# Design review: a minibinder for the ATP synthase epsilon chain

Target, the ATP synthase epsilon chain from Peptoniphilaceae: MIDLRLVTPYADGFEQQVDKIIVRGIMGDMMLMKGTAPIVTPLAYDAVRIFENGQEKKAVVHGGYVSMQNDVCTIATTAFEWTDDIDRERAEAAKKRAEEELKATESKERIKEAQLALYRALARLRHGRRR

Starting binder, 70 residues: MSLRERFLAKLKTEESIREGREAAARLFAEIDEKVAQGESGSEEAQKLVEMLIALQEALSEVRRRRREAQ

A model of the two together, with the target as the first chain:
Amino acid sequence: MIDLRLVTPYADGFEQQVDKIIVRGIMGDMMLMKGTAPIVTPLAYDAVRIFENGQEKKAVVHGGYVSMQNDVCTIATTAFEWTDDIDRERAEAAKKRAEEELKATESKERIKEAQLALYRALARLRHGRRR
Amino acid sequence: MSLRERFLAKLKTEESIREGREAAARLFAEIDEKVAQGESGSEEAQKLVEMLIALQEALSEVRRRRREAQ
Repeated sequence: MIDLRLVTPYADGFEQQVDKIIVRGIMGDMMLMKGTAPIVTPLAYDAVRIFENGQEKKAVVHGGYVSMQNDVCTIATTAFEWTDDIDRERAEAAKKRAEEELKATESKERIKEAQLALYRALARLRHGRRR
Repeated sequence: MSLRERFLAKLKTEESIREGREAAARLFAEIDEKVAQGESGSEEAQKLVEMLIALQEALSEVRRRRREAQ
């Protein structure tokens, strides 16, 4: 088992023991489990698959970094959302708002904010459960 | 006193920890910008991860002490 620790500047994090996780790095999926060599790498706006006691839970992370050292896996991200908690309707609305902002603004700061909002919405739509 | 204990001693209130989280959020954005430009950011990212861990631990400790003091 490994220790999974989630930290974020915007909310309380958590820590739990898990069997393994699969994260989406910039260069593809990575499995992190007991005995994984030390690594620090950026994360995509995408799913984290968490395996505990024969059960898989799935969440979306909104970019960030994963650090694995001494069987402690730390995810530092701006947002973490269990896929069961995702509201797809609100994610679709957020996508539309971000797309409209990208059409309407020329400010570099507002363009970047809108792009990040779009990435968050798209990750939620890819992995949110369909009802 | 350990290095961790000295760092946690500086983070004694939820307000000071919130200020630290705001600083970590700014650092997060700076590192993302450098990585997007093709620069290596792995050392900076590890420092950010360690900073966020310490802030979360400090917050948990402050909240624990408050509950015990009631």

The site spans target strands carrying R5, V7, V40, Y65, S67, T74, A76 and T77, together with loop residues T8 to A11, G64 and T78. The binder covers it mainly with helices 2 and 3. All structures and binding effects here are computed, not measured, and may be mistaken. Each mutant is built on and compared with the template, meaning the best design so far.

## 1. F28Q/A45F/V49Y

F28Q/A45F/V49Y is predicted to make the binder far looser than the template. Binder F28 originally lies against target P9, G64, Y65 and A76 to T78, while A45 meets target Y65 and V49 meets S67 and T74. The mutant cannot be placed reliably. Losing the broadly packed ring is a plausible cause, as is crowding by the new aromatics.

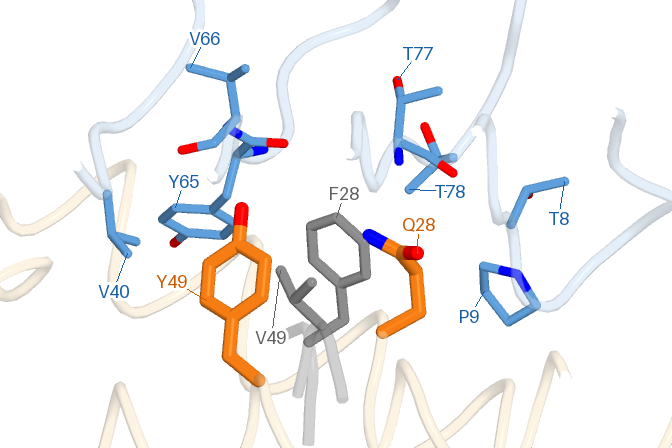
F28Q and V49Y laid onto the template's pose, with old side chains gray, new ones orange, and target residues including P9, V40 and Y65 blue. These views use one predicted model apiece and draw its polar contacts as dashes; some don't hold up in repeat predictions, and the text doesn't count them.

## 2. A25I/F28S/A29G

The A25I/F28S/A29G substitutions severely compromise predicted affinity. In the template, binder A25 rests on target P9 and Y10, and A29 only grazes K112. No dependable pose emerges for the mutant. Serine cannot fill the space of F28, and glycine may also destabilize helix 2.

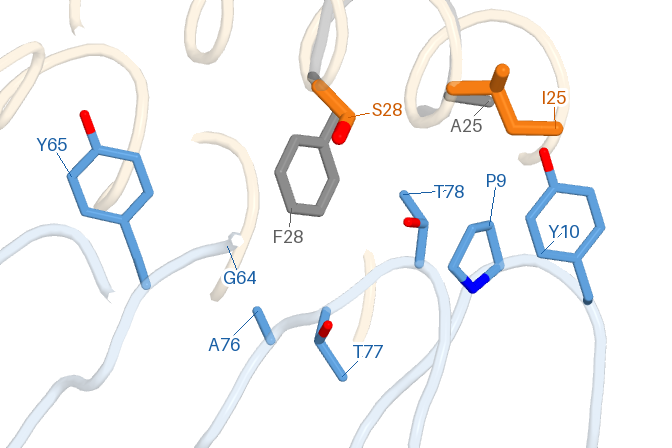
F28S and A25I beside target P9, Y10, Y65 and T78.

## 3. F28E/Q46E

Computed affinity following F28E/Q46E turns out much lower. Binder Q46 starts out touching target V40 and hydrogen bonding to S67, but the mutant's contacts are uncertain. Burying a carboxylate in place of the F28 ring is probably costly, though Q46E may contribute.

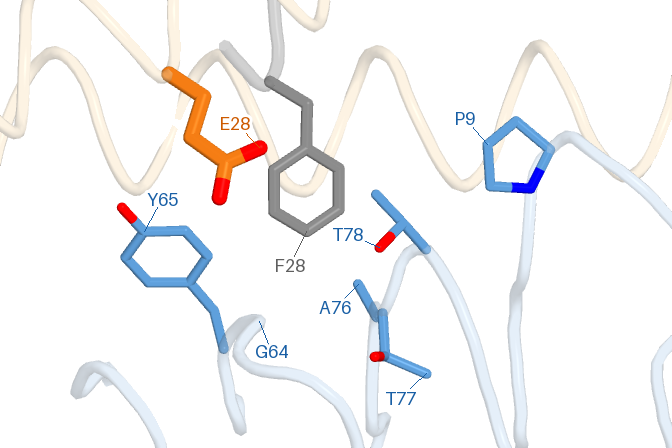
F28E among target P9, G64, Y65 and A76 to T78.

## 4. A25L/A29Y/L59I

A25L/A29Y/L59I sharply lowers modelled affinity. It changes the binder's contact with target P9 and Y10, plus marginal ones at K112 and D12, and leaves the binding mode unresolved. These light contacts do not explain so large a loss.

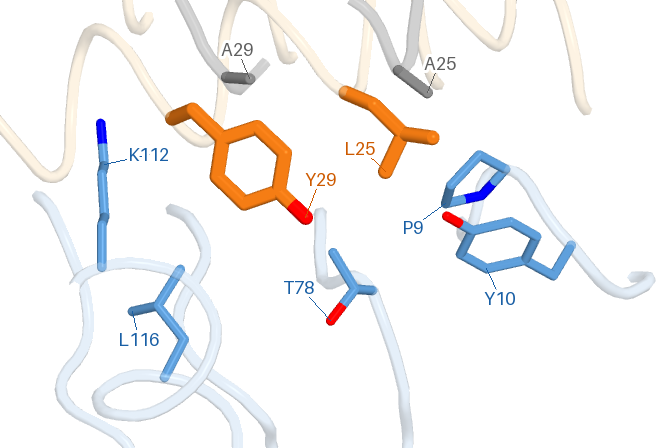
A25L and A29Y with target P9, Y10, K112 and L116.

## 5. R21L/I53Q

With R21L/I53Q in place, the binder is predicted to fall far short of the template. Binder R21 lies on target P9, hydrogen bonds to the A11 backbone and forms a salt bridge with D12, while I53 covers target R5 and T74. The mutant has no trustworthy pose, perhaps because leucine cannot make those polar bonds and glutamine offers less nonpolar surface.

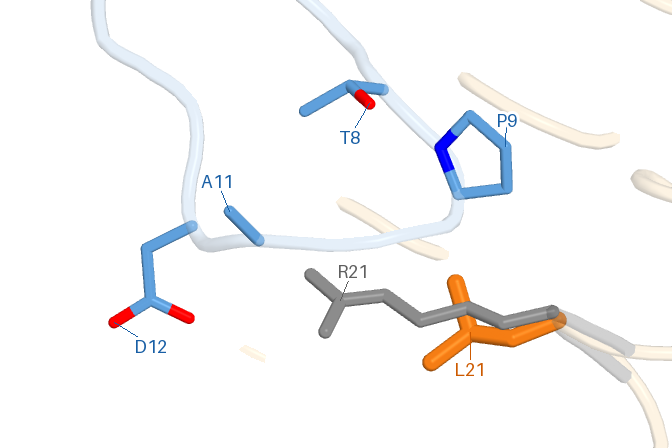
R21L overlaid on the template's pose near target P9, A11 and D12.

## 6. Q46M/R63V

Versus the template, Q46M/R63V is expected to be the weaker binder. Its placement is uncertain, but methionine is a poor substitute in the hydrogen bond to target S67, and valine cannot keep the salt bridge from binder R63 to target D12. Either loss could matter.

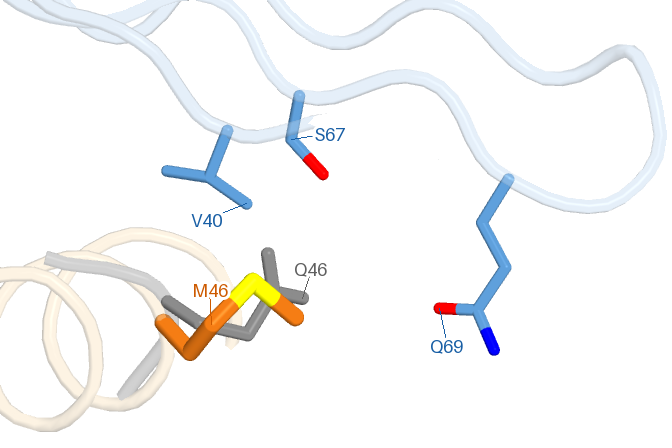
Q46M with target V40, S67 and Q69.

## 7. Q46E/V49D/I53K

Q46E/V49D/I53K makes for looser binding in the prediction. Binder E46 keeps target V40 but loses the S67 hydrogen bond, D49 leaves S67 and T74 to bond with Y65, and K53 merely brushes Q69. The binder shifts, pulling its R21 and A25 off target P9. This suggests that the strand surface suits uncharged partners better.

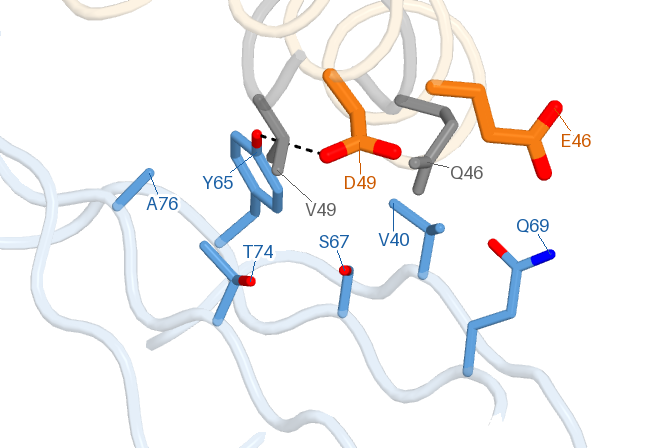
V49D and Q46E with target V40, Y65, S67 and T74.

## 8. I31A/L59E

The I31A/L59E pair boosts predicted affinity, and this mutant becomes the template. Binder A31 still lies against target Y65 and adds a backbone hydrogen bond to it, possibly because a smaller side chain lets the helix approach. That may outweigh placing E59 near the like-charged target D12 and losing the salt bridges of binder R21 and E33, although neither substitution is tested alone.

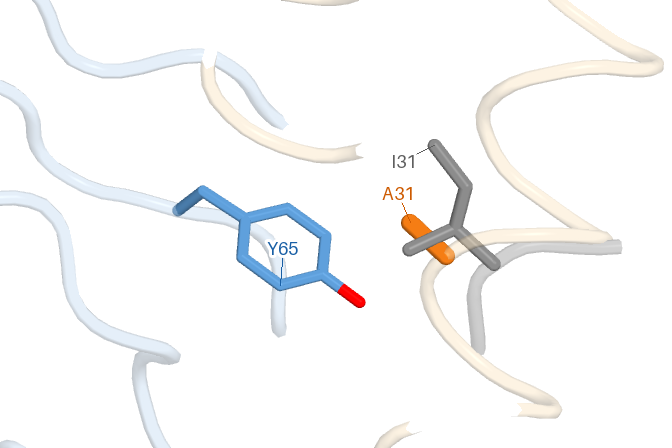
I31A beside target Y65.

## 9. R4V/Q56Y/E57D

Modelled affinity after R4V/Q56Y/E57D comes out lower. Binder V4 removes a positive charge near target R5, but the shorter D57 no longer pairs with that arginine. Y56 trades a hydrogen bond to the target L6 backbone for packing against V7 and G13 to E15. The new packing apparently does not repay the lost polar bonds.

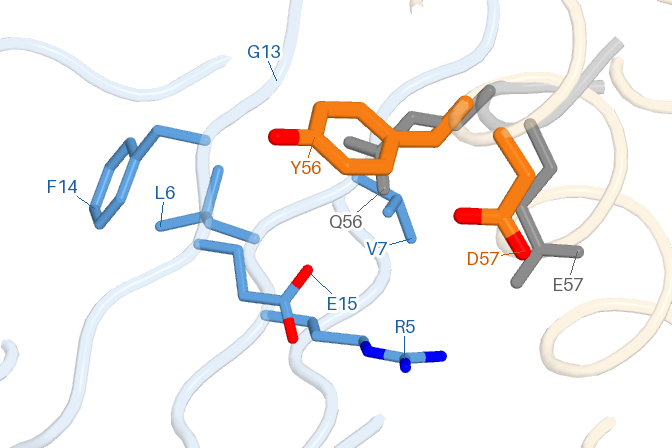
Q56Y and E57D with target R5 to V7 and G13 to E15.

## 10. A25K/Q46L/V49N

The predicted effect of A25K/Q46L/V49N is a steep drop in affinity. Binder K25 reaches target P9 as well as Y10, L46 exchanges the S67 hydrogen bond for contact with V40, and N49 bonds to S67 instead. The contacts alone hardly explain the drop, though stripping water from lysine and asparagine may be expensive.

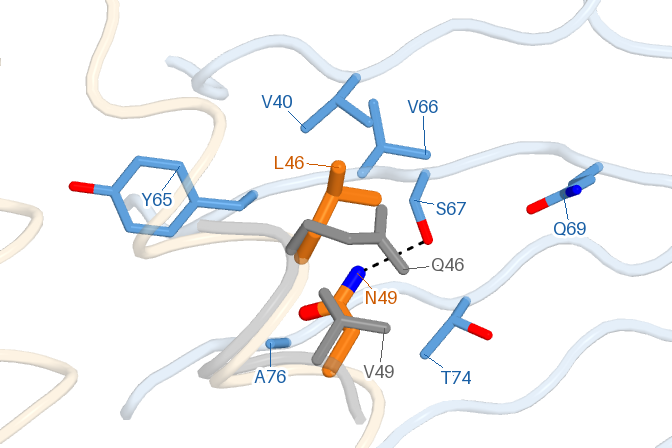
V49N and Q46L with target V40, S67 and T74.

## 11. Q46G/E59L/R63K

Carrying Q46G/E59L/R63K, the binder is expected to underperform the template. L59 removes a negative charge near target D12, and K63 preserves the salt bridge to it. Glycine is the likeliest liability, since it gives up the hydrogen bond to target S67 and may make helix 3 more flexible.

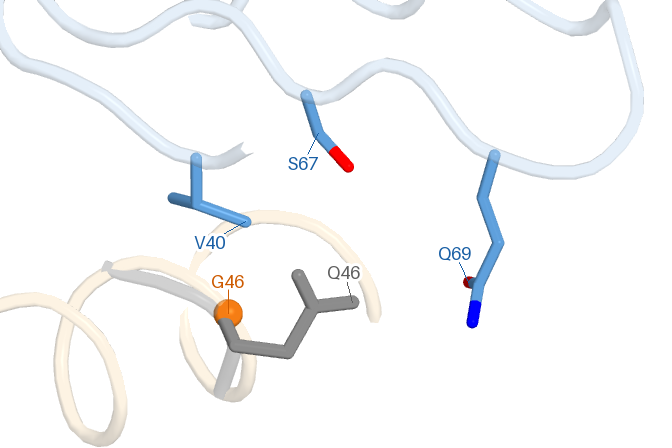
Q46G with target V40, S67 and Q69.

## 12. A45V/V49I/E59D

Against the template, A45V/V49I/E59D is predicted to be the stronger binder, and it is carried forward. Binder V45 stays on target Y65, I49 keeps T74 though not S67, and D59 no longer sits close to D12. Modestly larger nonpolar side chains and reduced repulsion could both help.

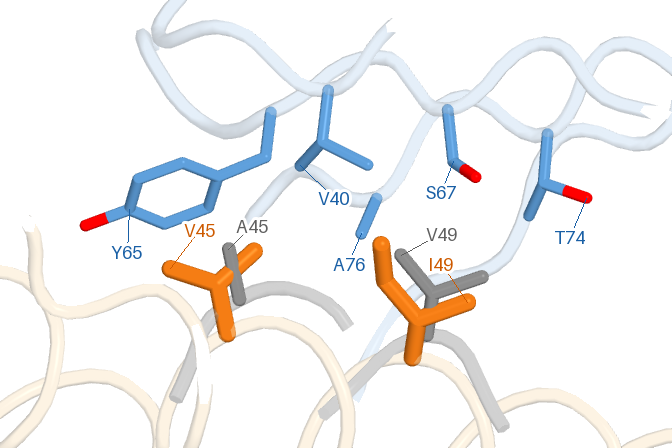
V49I and A45V with target V40, Y65, S67 and T74.

## 13. A31G/I49S

A31G/I49S is computed to loosen binding greatly. The substitutions remove nonpolar surface facing target Y65 and T74, and no reliable pose remains. Lost packing and glycine's weak preference for helices are both reasonable explanations.

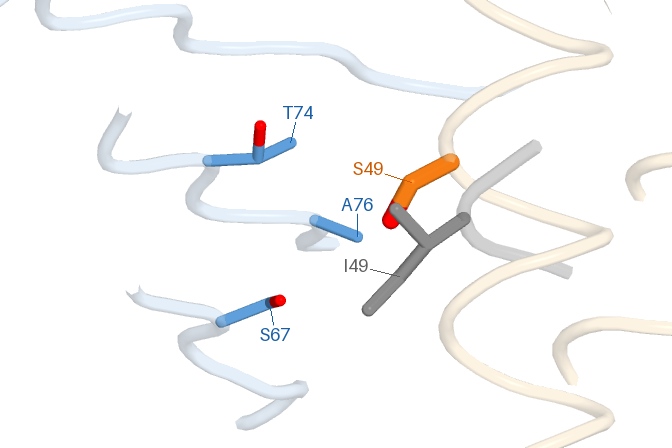
I49S with target S67, T74 and A76.

## 14. R21M/L48N/L52I

The R21M/L48N/L52I substitutions badly erode predicted affinity. In the template, binder R21 hydrogen bonds to the target P9 backbone, L48 touches Y65, and L52 nestles among V7, T8, P9 and A76. The mutant's pose is unresolved. Methionine cannot donate that bond, asparagine is polar, and isoleucine's different branching may fit poorly.

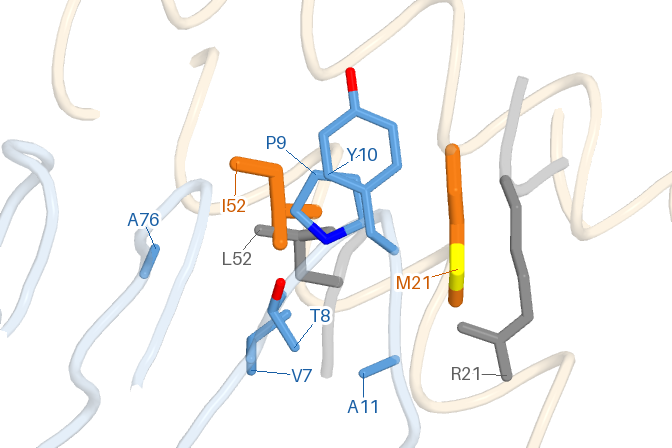
L52I and R21M with target V7 to A11 and A76.

## 15. A25F/I53F/S60P

Predicted affinity following A25F/I53F/S60P turns out higher, making this the new template. Where binder A25 now only skims target P9 and Y10, F25 lies against both and reaches T78. F53 retains target R5 and T74 and adds V7. P60 makes no lasting target contact, so wider aromatic coverage is the likelier explanation, although proline could reshape the start of helix 4.

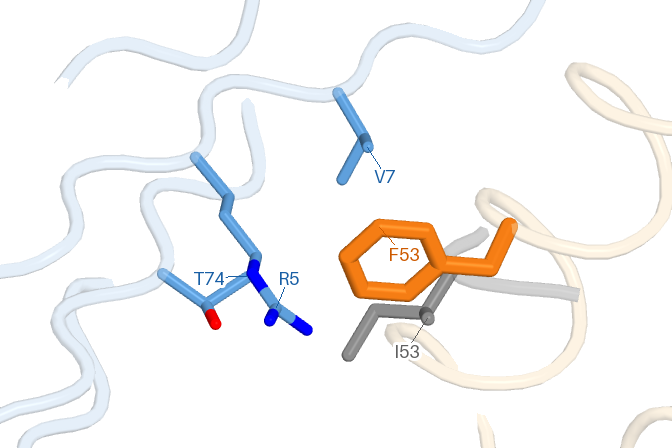
I53F with target R5, V7 and T74.

## 16. F28E/A31I/D59L

In the model, F28E/A31I/D59L lowers affinity. Binder E28 scarcely reaches the surface that phenylalanine covers, and I31 loses the backbone hydrogen bond to target Y65, while L59 keeps the contact with A11. The helix 2 changes probably account for the loss, consistent with mutants 3 and 8.

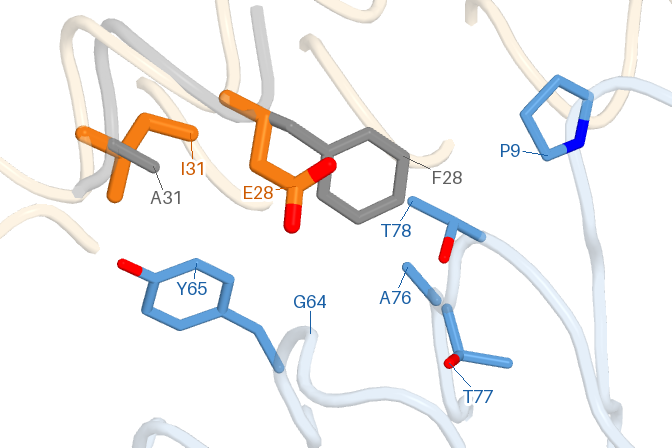
F28E and A31I with target P9, G64, Y65 and T78.

## 17. D32I/S42Y/V62L

With D32I/S42Y/V62L, predicted binding falls far below the template's. Binder D32 hydrogen bonds to target Y65 through both backbone and side chain, whereas S42 and V62 only graze target V40 and A11. The mutant cannot be positioned with confidence. Isoleucine forfeits the side-chain bond, and tyrosine may crowd V40.

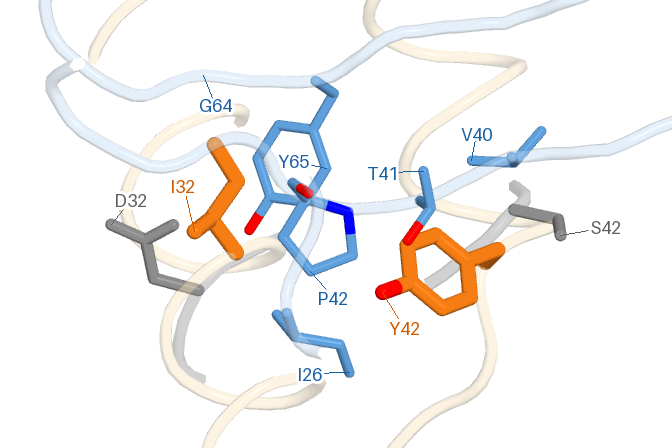
S42Y and D32I laid onto the template's pose near target V40, P42 and Y65.

## The best design and what the target wants

The best design overall is mutant 15: MSLRERFLAKLKTEESIREGREAAFRLFAEADEKVAQGESGSEEVQKLIEMLFALQEADPEVRRRRREAQ

It carries A25F/I31A/A45V/V49I/I53F/L59D/S60P and is predicted to bind far better than the start, with a confidently modelled interface.

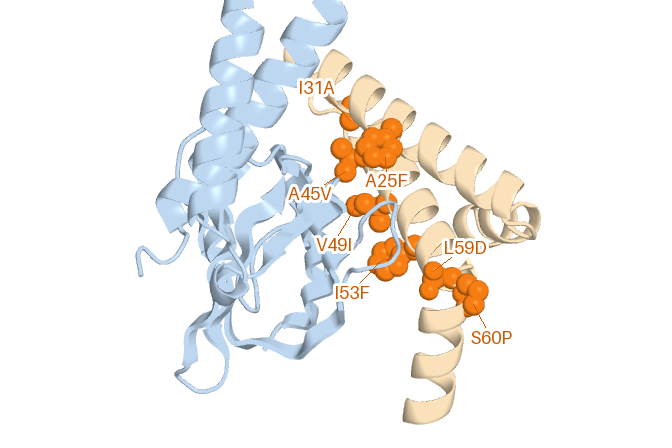
The final complex, with the target pale blue, the binder pale orange and side chains that differ from the start as orange spheres.

The predictions favor a broad nonpolar face. Binder F25 and F28 cover the region around target P9 and T78, L48 and L52 meet A76, and I49 and F53 cover T74. Around target Y65, they favor a small residue at binder position 31, a hydrogen-bonding aspartate at 32 and a modest nonpolar side chain at 45. Polar residues worth retaining include binder R21, which bonds to the target P9 backbone, and Q46, Q56 and E57.

The predictions disfavor polar replacements for F28, polar or charged residues at 49 and 53, and glycine in the contact helices. Because every mutant combines substitutions, each single-position preference remains an inference.